Student: The target is a transposase from Enterobacteriaceae: MSQPGSLCVGIDVSKAILDIAASSAIEQFSVGNDSDGFEAIIAELRMYAIALVLMKATGGLETAIVCALQAEGFELAVVTPRQARDFARTMGYLAKTDSIDARVLYQMAEVLNRHPERERFIRALPDTECQVLTAMVVRRRQLITMLVAERNRLHPAHP

The starting design is a 90-residue minibinder: GESEQEITIKKIPQMMIDEARKNFKIIKKNIFGDDYDDEDEDEAFFKALEKGDKKKVEKFLKKFKKKAGSKKPEFVALFKRMIKEILKYQ

Predicted structure:
Amino acid sequence: MSQPGSLCVGIDVSKAILDIAASSAIEQFSVGNDSDGFEAIIAELRMYAIALVLMKATGGLETAIVCALQAEGFELAVVTPRQARDFARTMGYLAKTDSIDARVLYQMAEVLNRHPERERFIRALPDTECQVLTAMVVRRRQLITMLVAERNRLHPAHP
Amino acid sequence: GESEQEITIKKIPQMMIDEARKNFKIIKKNIFGDDYDDEDEDEAFFKALEKGDKKKVEKFLKKFKKKAGSKKPEFVALFKRMIKEILKYQ
């Protein structure tokens, strides 16, 4: 049985791999940057109340996973490489190396999620192709909602 | 005659399948453009979906993913989720 909570998530995107880090409630894991990996991430994150998912723009390699997650209704922040690097340097994470990983992005998500101007960082609108996917998800949810509502009408309300 | 409520309950699973048919046409176009269309295989798939034949449905999904290769993985993932959800409500 899953234990829902309000969690932030960092995803480090590469050509072949997505690396996912969150609070200690979710052990860090990796999946392919492909359709199977997207299904796995979505299934895992749906077990929790997700407050914010943060990624760094990675030369377009992030576009597909951003679209998949936006279509599923997750709130995303896609920061520039410079923003991620500046955050990491400010927090002392780059003192030993010049790399950004999923744990750093997760920590950045925690900070941005609590920021008074949080909404400034949220990716507001999907691109045209992602809007198509979003519409499909919305329509299917509408049909499921109708089905559940009609089944409930057959079982009248009780105290 | 059936009430409006009873007709709606019987039709919603089919409406979900009908929506999946429309989505599949759009998804195929986004992945393959106009280069691929196999109407007989697609119809067999949707017939299997209407009957809840999980084996045939999963076989088709594996072939579809293979044909798509690395193209539009977000569309492939979404389509597979849609079909698996339909099977849950059958």

Where do they meet?

Tutor: Binder helix 1 lies along the target from M136 to L154. Binder helix 4 covers a patch around target F38 and A64, and reaches L133, R140 and I144. All structures and outcomes here are computed, so they are plausible predictions that no measurement has verified.

Student: Let's call the best design so far the template, and compare each variant with it. Binder I12 rests against target M146, L147 and E150. Is predicted binding diminished by the swap I12T?

Tutor: Yes, it is predicted to be greatly diminished, and no reliable pose emerges. Threonine is smaller and more polar, so it probably covers this largely greasy patch poorly.

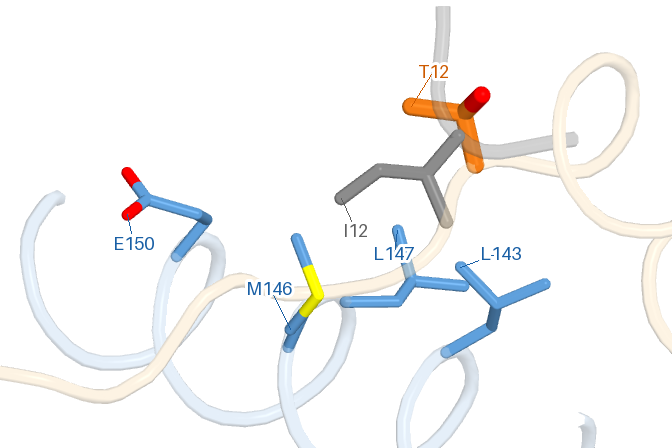
I12T laid onto the template's pose, with the old side chain gray, the new one orange, and target L143, M146, L147 and E150 blue. Dashes in these pictures mark polar contacts in a single prediction; the discussion ignores those that don't recur across predictions.

Student: Binder E19 touches target L143 and forms a salt bridge with R139. Does E19Q improve predicted affinity?

Tutor: No, predicted affinity drops sharply, and the binder cannot be placed with confidence. Glutamine keeps the shape but removes the charge, suggesting that the salt bridge matters.

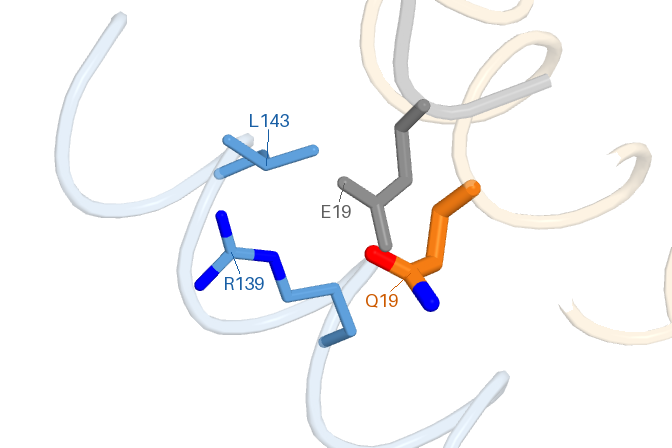
E19Q beside target R139 and L143.

Student: Binder E85, in helix 4, pairs with target R140. Compared with the template, has E85D improved modelled binding?

Tutor: Yes, modelled binding has improved, and this becomes the template. D85 keeps the salt bridge and adds contact with target I144, although binder M82 leaves target R140. The shorter side chain may position the charge better.

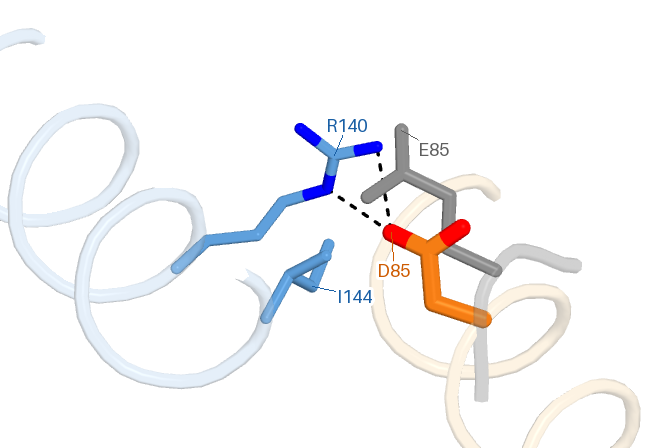
E85D beside target R140 and I144.

Student: Back at binder I12, against target M146, L147 and E150, is predicted binding diminished in the I12M variant?

Tutor: No, it is predicted to be about the same, so I12 stays. Methionine meets target L143 and L147, while binder T8 loses target E150. Another sizeable nonpolar side chain apparently serves as well.

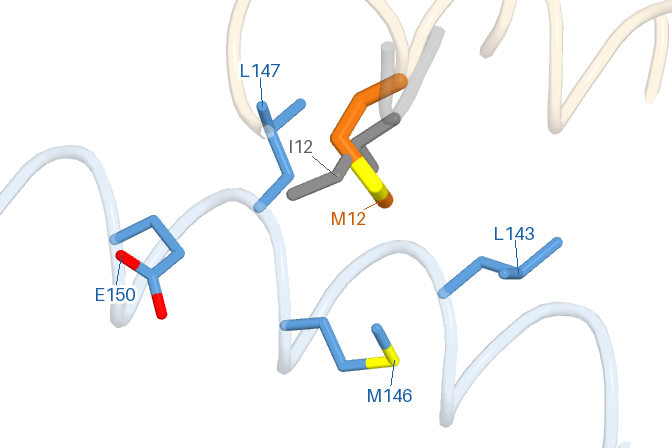
I12M among target L143, M146, L147 and E150.

Student: Binder D85 bridges to target R140 and touches I144. Does D85N improve computed affinity?

Tutor: No, computed affinity drops steeply. Asparagine only grazes those two residues. Since it is nearly the size of aspartate, the missing negative charge is the likely cause.

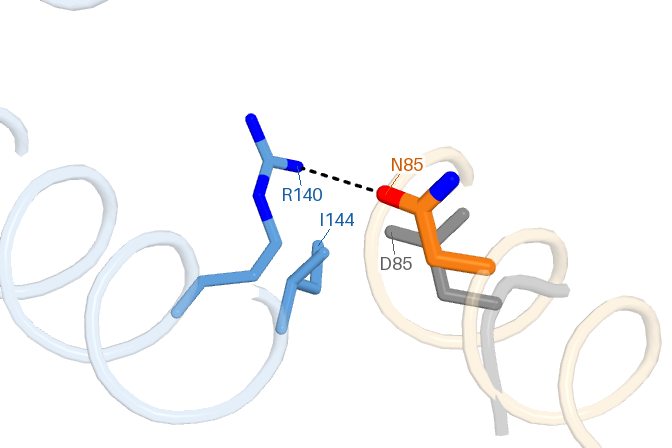
D85N near target R140 and I144.

Student: Binder I27 sits on target M136, and binder N30 just brushes target E129. Has the I27L, N30A variant improved predicted binding?

Tutor: No, predicted binding has declined greatly, with no dependable pose. Leucine's different branching might fit target M136 poorly, but neither swap can be blamed alone.

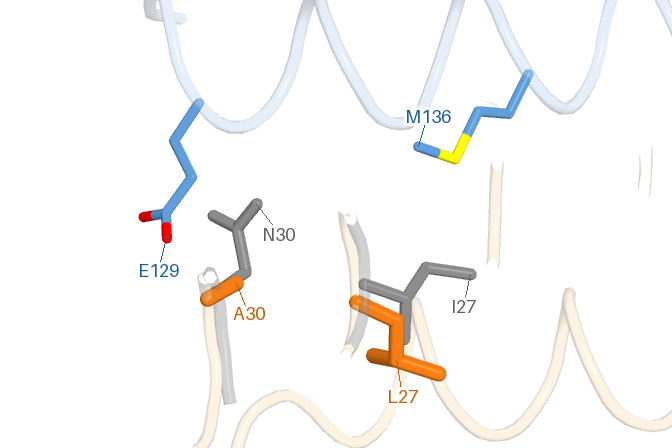
I27L and N30A laid onto the template's pose, near target E129 and M136.

Student: Binder E74 nestles among target F38, A64, C67, A68 and L133. Is modelled binding diminished with E74Y?

Tutor: Yes, modelled binding is diminished. Tyrosine keeps those neighbours and hydrogen-bonds to target E129, and binder F75 gains contacts. However, binder K80 loses its hydrogen bond to target S35, and binder R81 loses target E39 and E72. The bulky ring may shift helix 4.

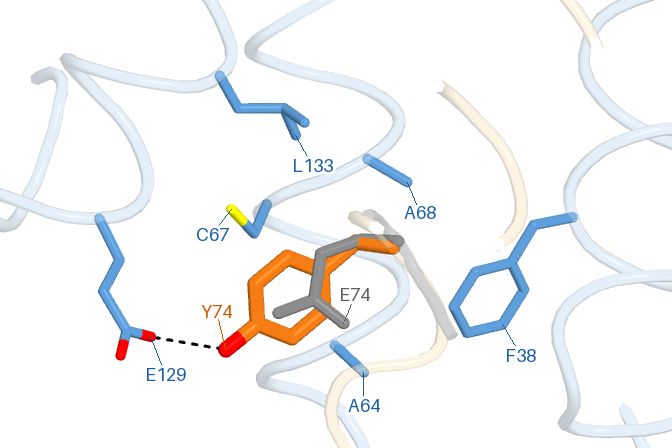
E74Y among target F38, A64, C67, A68, E129 and L133.

Student: Binder M15 touches target L143, while binder F75 lies on target E129 and L133. Does M15I with F75V improve predicted affinity?

Tutor: No, predicted affinity falls a long way, and the pose is uncertain. Both swaps shorten the reach and branch close to the backbone, which helices tend to dislike. Either or both could be responsible.

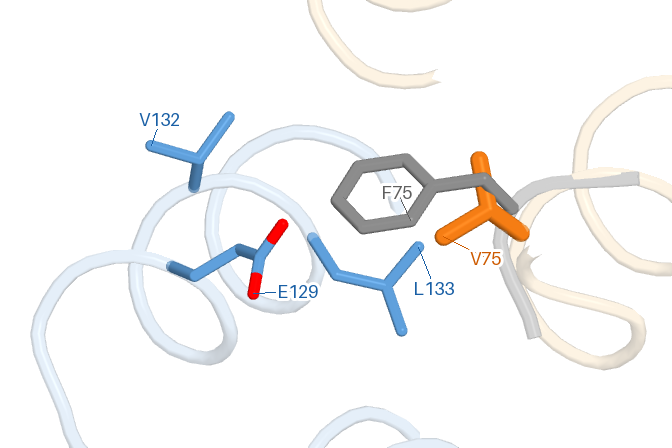
F75V laid onto the template's pose, near target E129, V132 and L133.

Student: What about changing only binder M15, on target L143? Has M15R improved computed binding?

Tutor: No, computed binding has declined severely, despite a new salt bridge to target E150. Some contacts form elsewhere, but binder T8 and I9 lose target E150, and binder I12 loses target M146. The bridge may come at the expense of helix 1's packing.

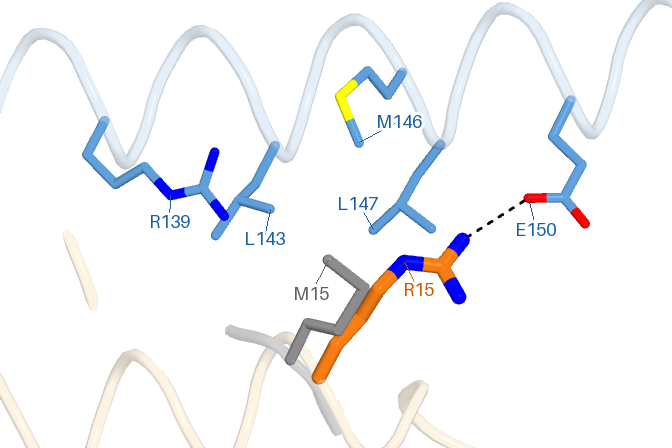
M15R with target R139, L143, M146, L147 and E150.

Student: Binder E19 still pairs with target R139 beside L143. Is predicted binding diminished in the E19K variant?

Tutor: Yes, it is predicted to be much weaker, without a trustworthy pose. Lysine probably repels target R139. As neutral glutamine also fares badly, this position seems to need a negative charge.

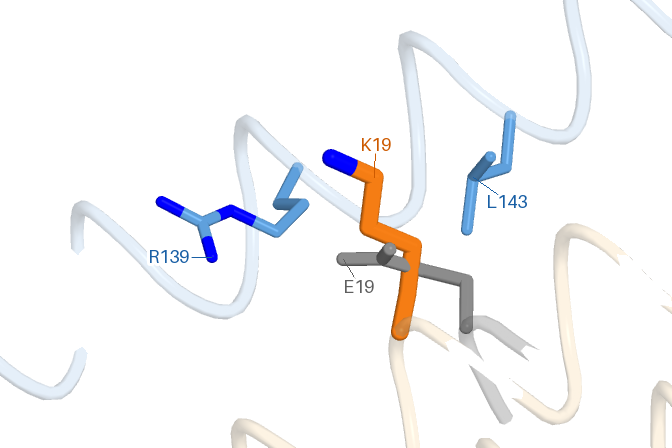
E19K beside target R139 and L143.

Student: Binder P73 contacts target D34, S35, F38 and A64, and binder E74 contacts target F38, A64, C67, A68 and L133. Does P73K with E74L improve modelled affinity?

Tutor: No, modelled affinity plunges, and no convincing arrangement appears. Proline and glutamate both suit the start of a helix, so replacing them may unsettle helix 4, though their effects cannot be separated.

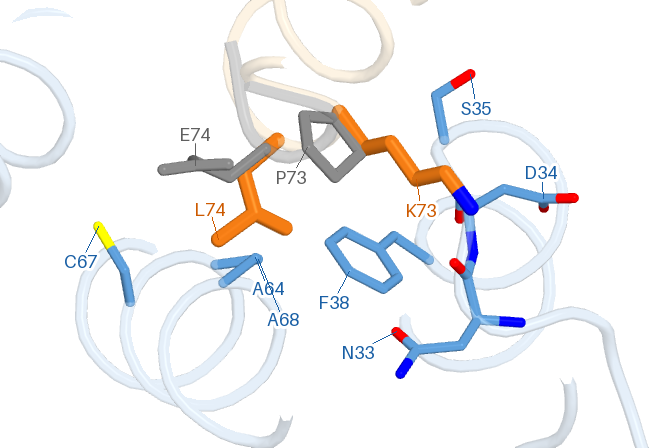
P73K and E74L laid onto the template's pose, near target D34, S35, F38, A64, C67 and A68.

Student: Binder N30 hardly reaches target E129. Compared with the template, has N30L improved predicted binding?

Tutor: Yes, predicted binding has improved greatly, and the swap joins E85D in the template. L30 rests against target E129. Binder F75 gains target M136 and binder M82 regains target R140, although binder E74 now lies near the like-charged target E129. Leucine favors helices and may pack on that glutamate's carbon stem, seating the binder better.

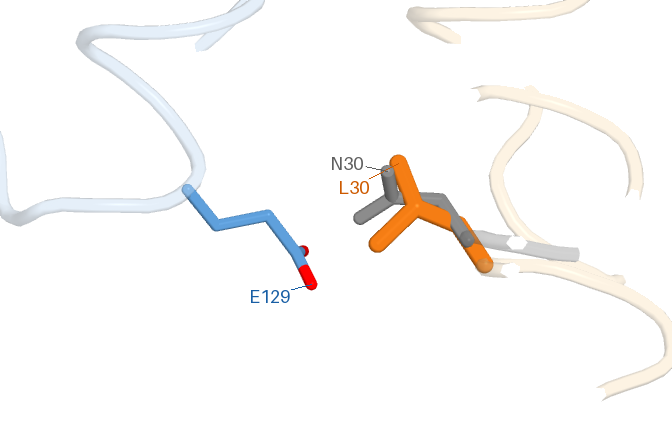
N30L beside target E129.

Student: Binder R81 touches target E39, bridges to E72 and sits near the positive R140. Is computed binding diminished with R81M?

Tutor: No, computed binding is essentially undiminished, and the template keeps R81. Methionine contacts target E39 and I42, while binder I27 loses target M136. Removing an attraction and a repulsion together may roughly cancel out.

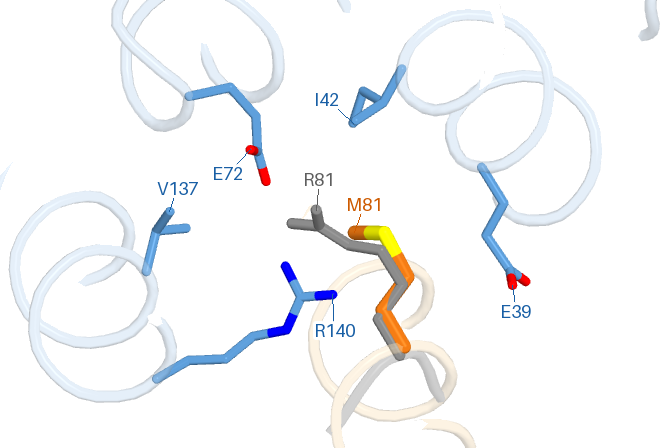
R81M among target E39, I42, E72, V137 and R140.

Student: Binder I12 still covers target M146, L147 and E150. Does I12H improve predicted affinity?

Tutor: No, predicted affinity is steady, and I12 stays. Histidine retains target L147 and E150. With methionine and histidine tolerated but threonine not, sufficient bulk seems more important here than strictly nonpolar chemistry.

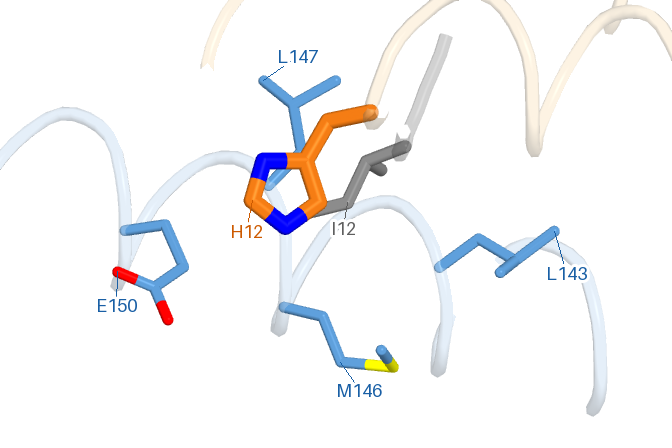
I12H among target L143, M146, L147 and E150.

Student: Binder Q5, early in helix 1, leans on target L154. Has Q5I improved modelled binding?

Tutor: No, modelled binding is on a par, so Q5 remains. Isoleucine touches target R153 as well as L154, but extra packing at this edge appears to add little.

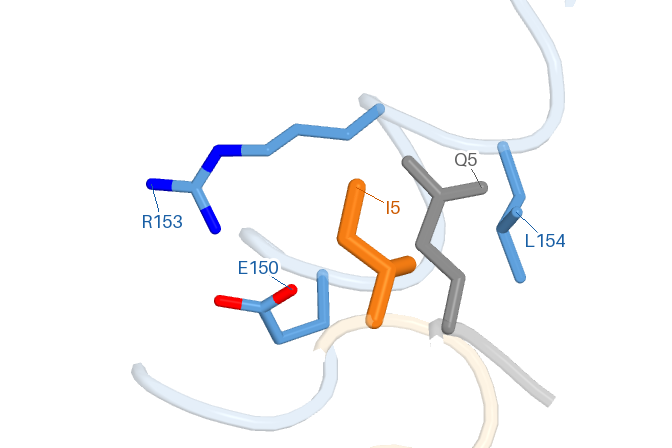
Q5I near target E150, R153 and L154.

Student: Binder P13 touches target L147. Binder K80 hydrogen-bonds to target S35 and bridges to D36 and E39. Is predicted binding diminished in the P13I, K80S variant?

Tutor: No, it is predicted to be enhanced, and both swaps enter the template. I13 only skims target L147, and S80 hydrogen-bonds to target E39. Binder K65 gains a bridge to target E39, and binder Q5 hydrogen-bonds to the target backbone at E150 and R151, though binder I9 and Y89 give up some contact. Removing proline may regularize helix 1, but neither swap can take the credit alone.

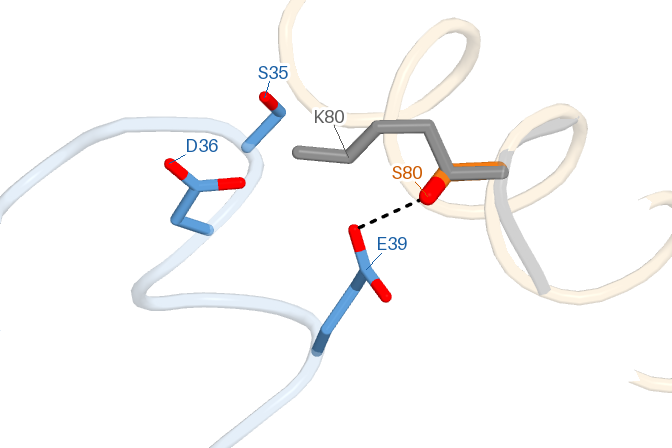
K80S beside target S35, D36 and E39.

Student: Binder Q5 now holds that backbone, and binder E74 occupies the patch around target F38 and A64, near E129. Does Q5K with E74Y improve computed affinity?

Tutor: No, computed affinity drops heavily. K5 trades the hydrogen bonds for contact with target L154. Y74 hydrogen-bonds to target E129 but leaves F38, C67 and A68, and binder L30 loses target E129. E74Y alone fares poorly in an earlier template, so it probably contributes, while Q5K's share is unclear.

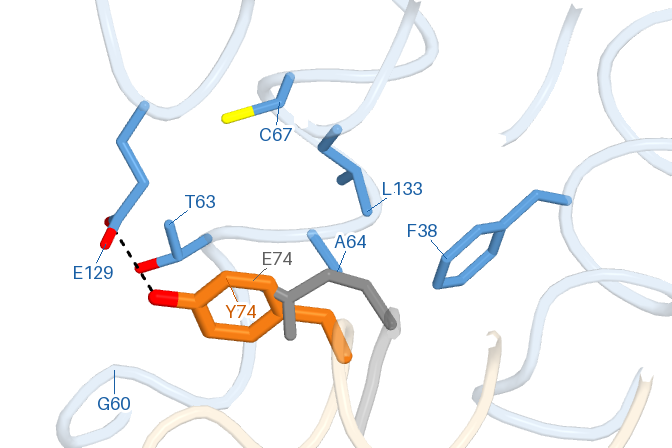
E74Y with target F38, A64, C67, E129 and L133.

Student: Binder F75 spans target E129, V132, L133 and M136. Compared with the template, has F75S improved predicted binding?

Tutor: No, predicted binding has declined, and F75 stays. Serine scarcely reaches target L133, probably leaving bare the nonpolar surface that the ring covers.

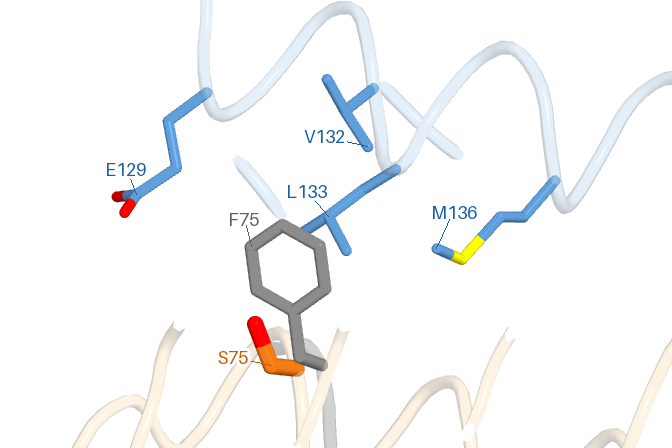
F75S near target E129, V132, L133 and M136.

Student: Which design comes out best overall?

Tutor: The one carrying P13I, N30L, K80S and E85D. It is predicted to bind far better than the start, with a confidently modelled interface. Its sequence is: GESEQEITIKKIIQMMIDEARKNFKIIKKLIFGDDYDDEDEDEAFFKALEKGDKKKVEKFLKKFKKKAGSKKPEFVALFSRMIKDILKYQ

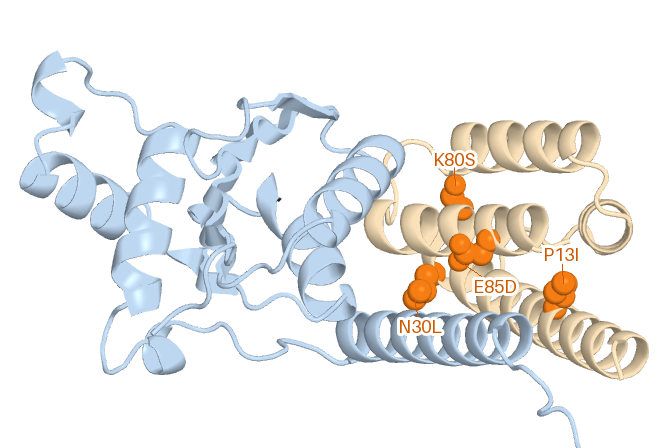
The final complex, with the target pale blue, the binder pale orange and side chains that differ from the start as orange spheres.

Student: What does this target want from a binder?

Tutor: The predictions favor two helices covering the target's nonpolar strip from L133 to L147, with acids facing its arginines. That means glutamate at binder position 19 for target R139, and preferably aspartate at 85 for target R140.

On the binder, they also favor a sizeable side chain at 12, methionine over arginine at 15, leucine at 30 and phenylalanine at 75. Binder P73 and E74 cover the patch around target F38, and isoleucine at 13 with serine at 80 is favored as a pair. Position 5 tolerates isoleucine and 81 tolerates methionine, without clear gain.

The predictions argue against neutralizing the acids at 19 and 85, reversing the charge at 19, placing small polar residues at 12 or 75, or putting tyrosine at 74. They also caution against adding a salt bridge or hydrogen bond at the cost of neighbouring contacts.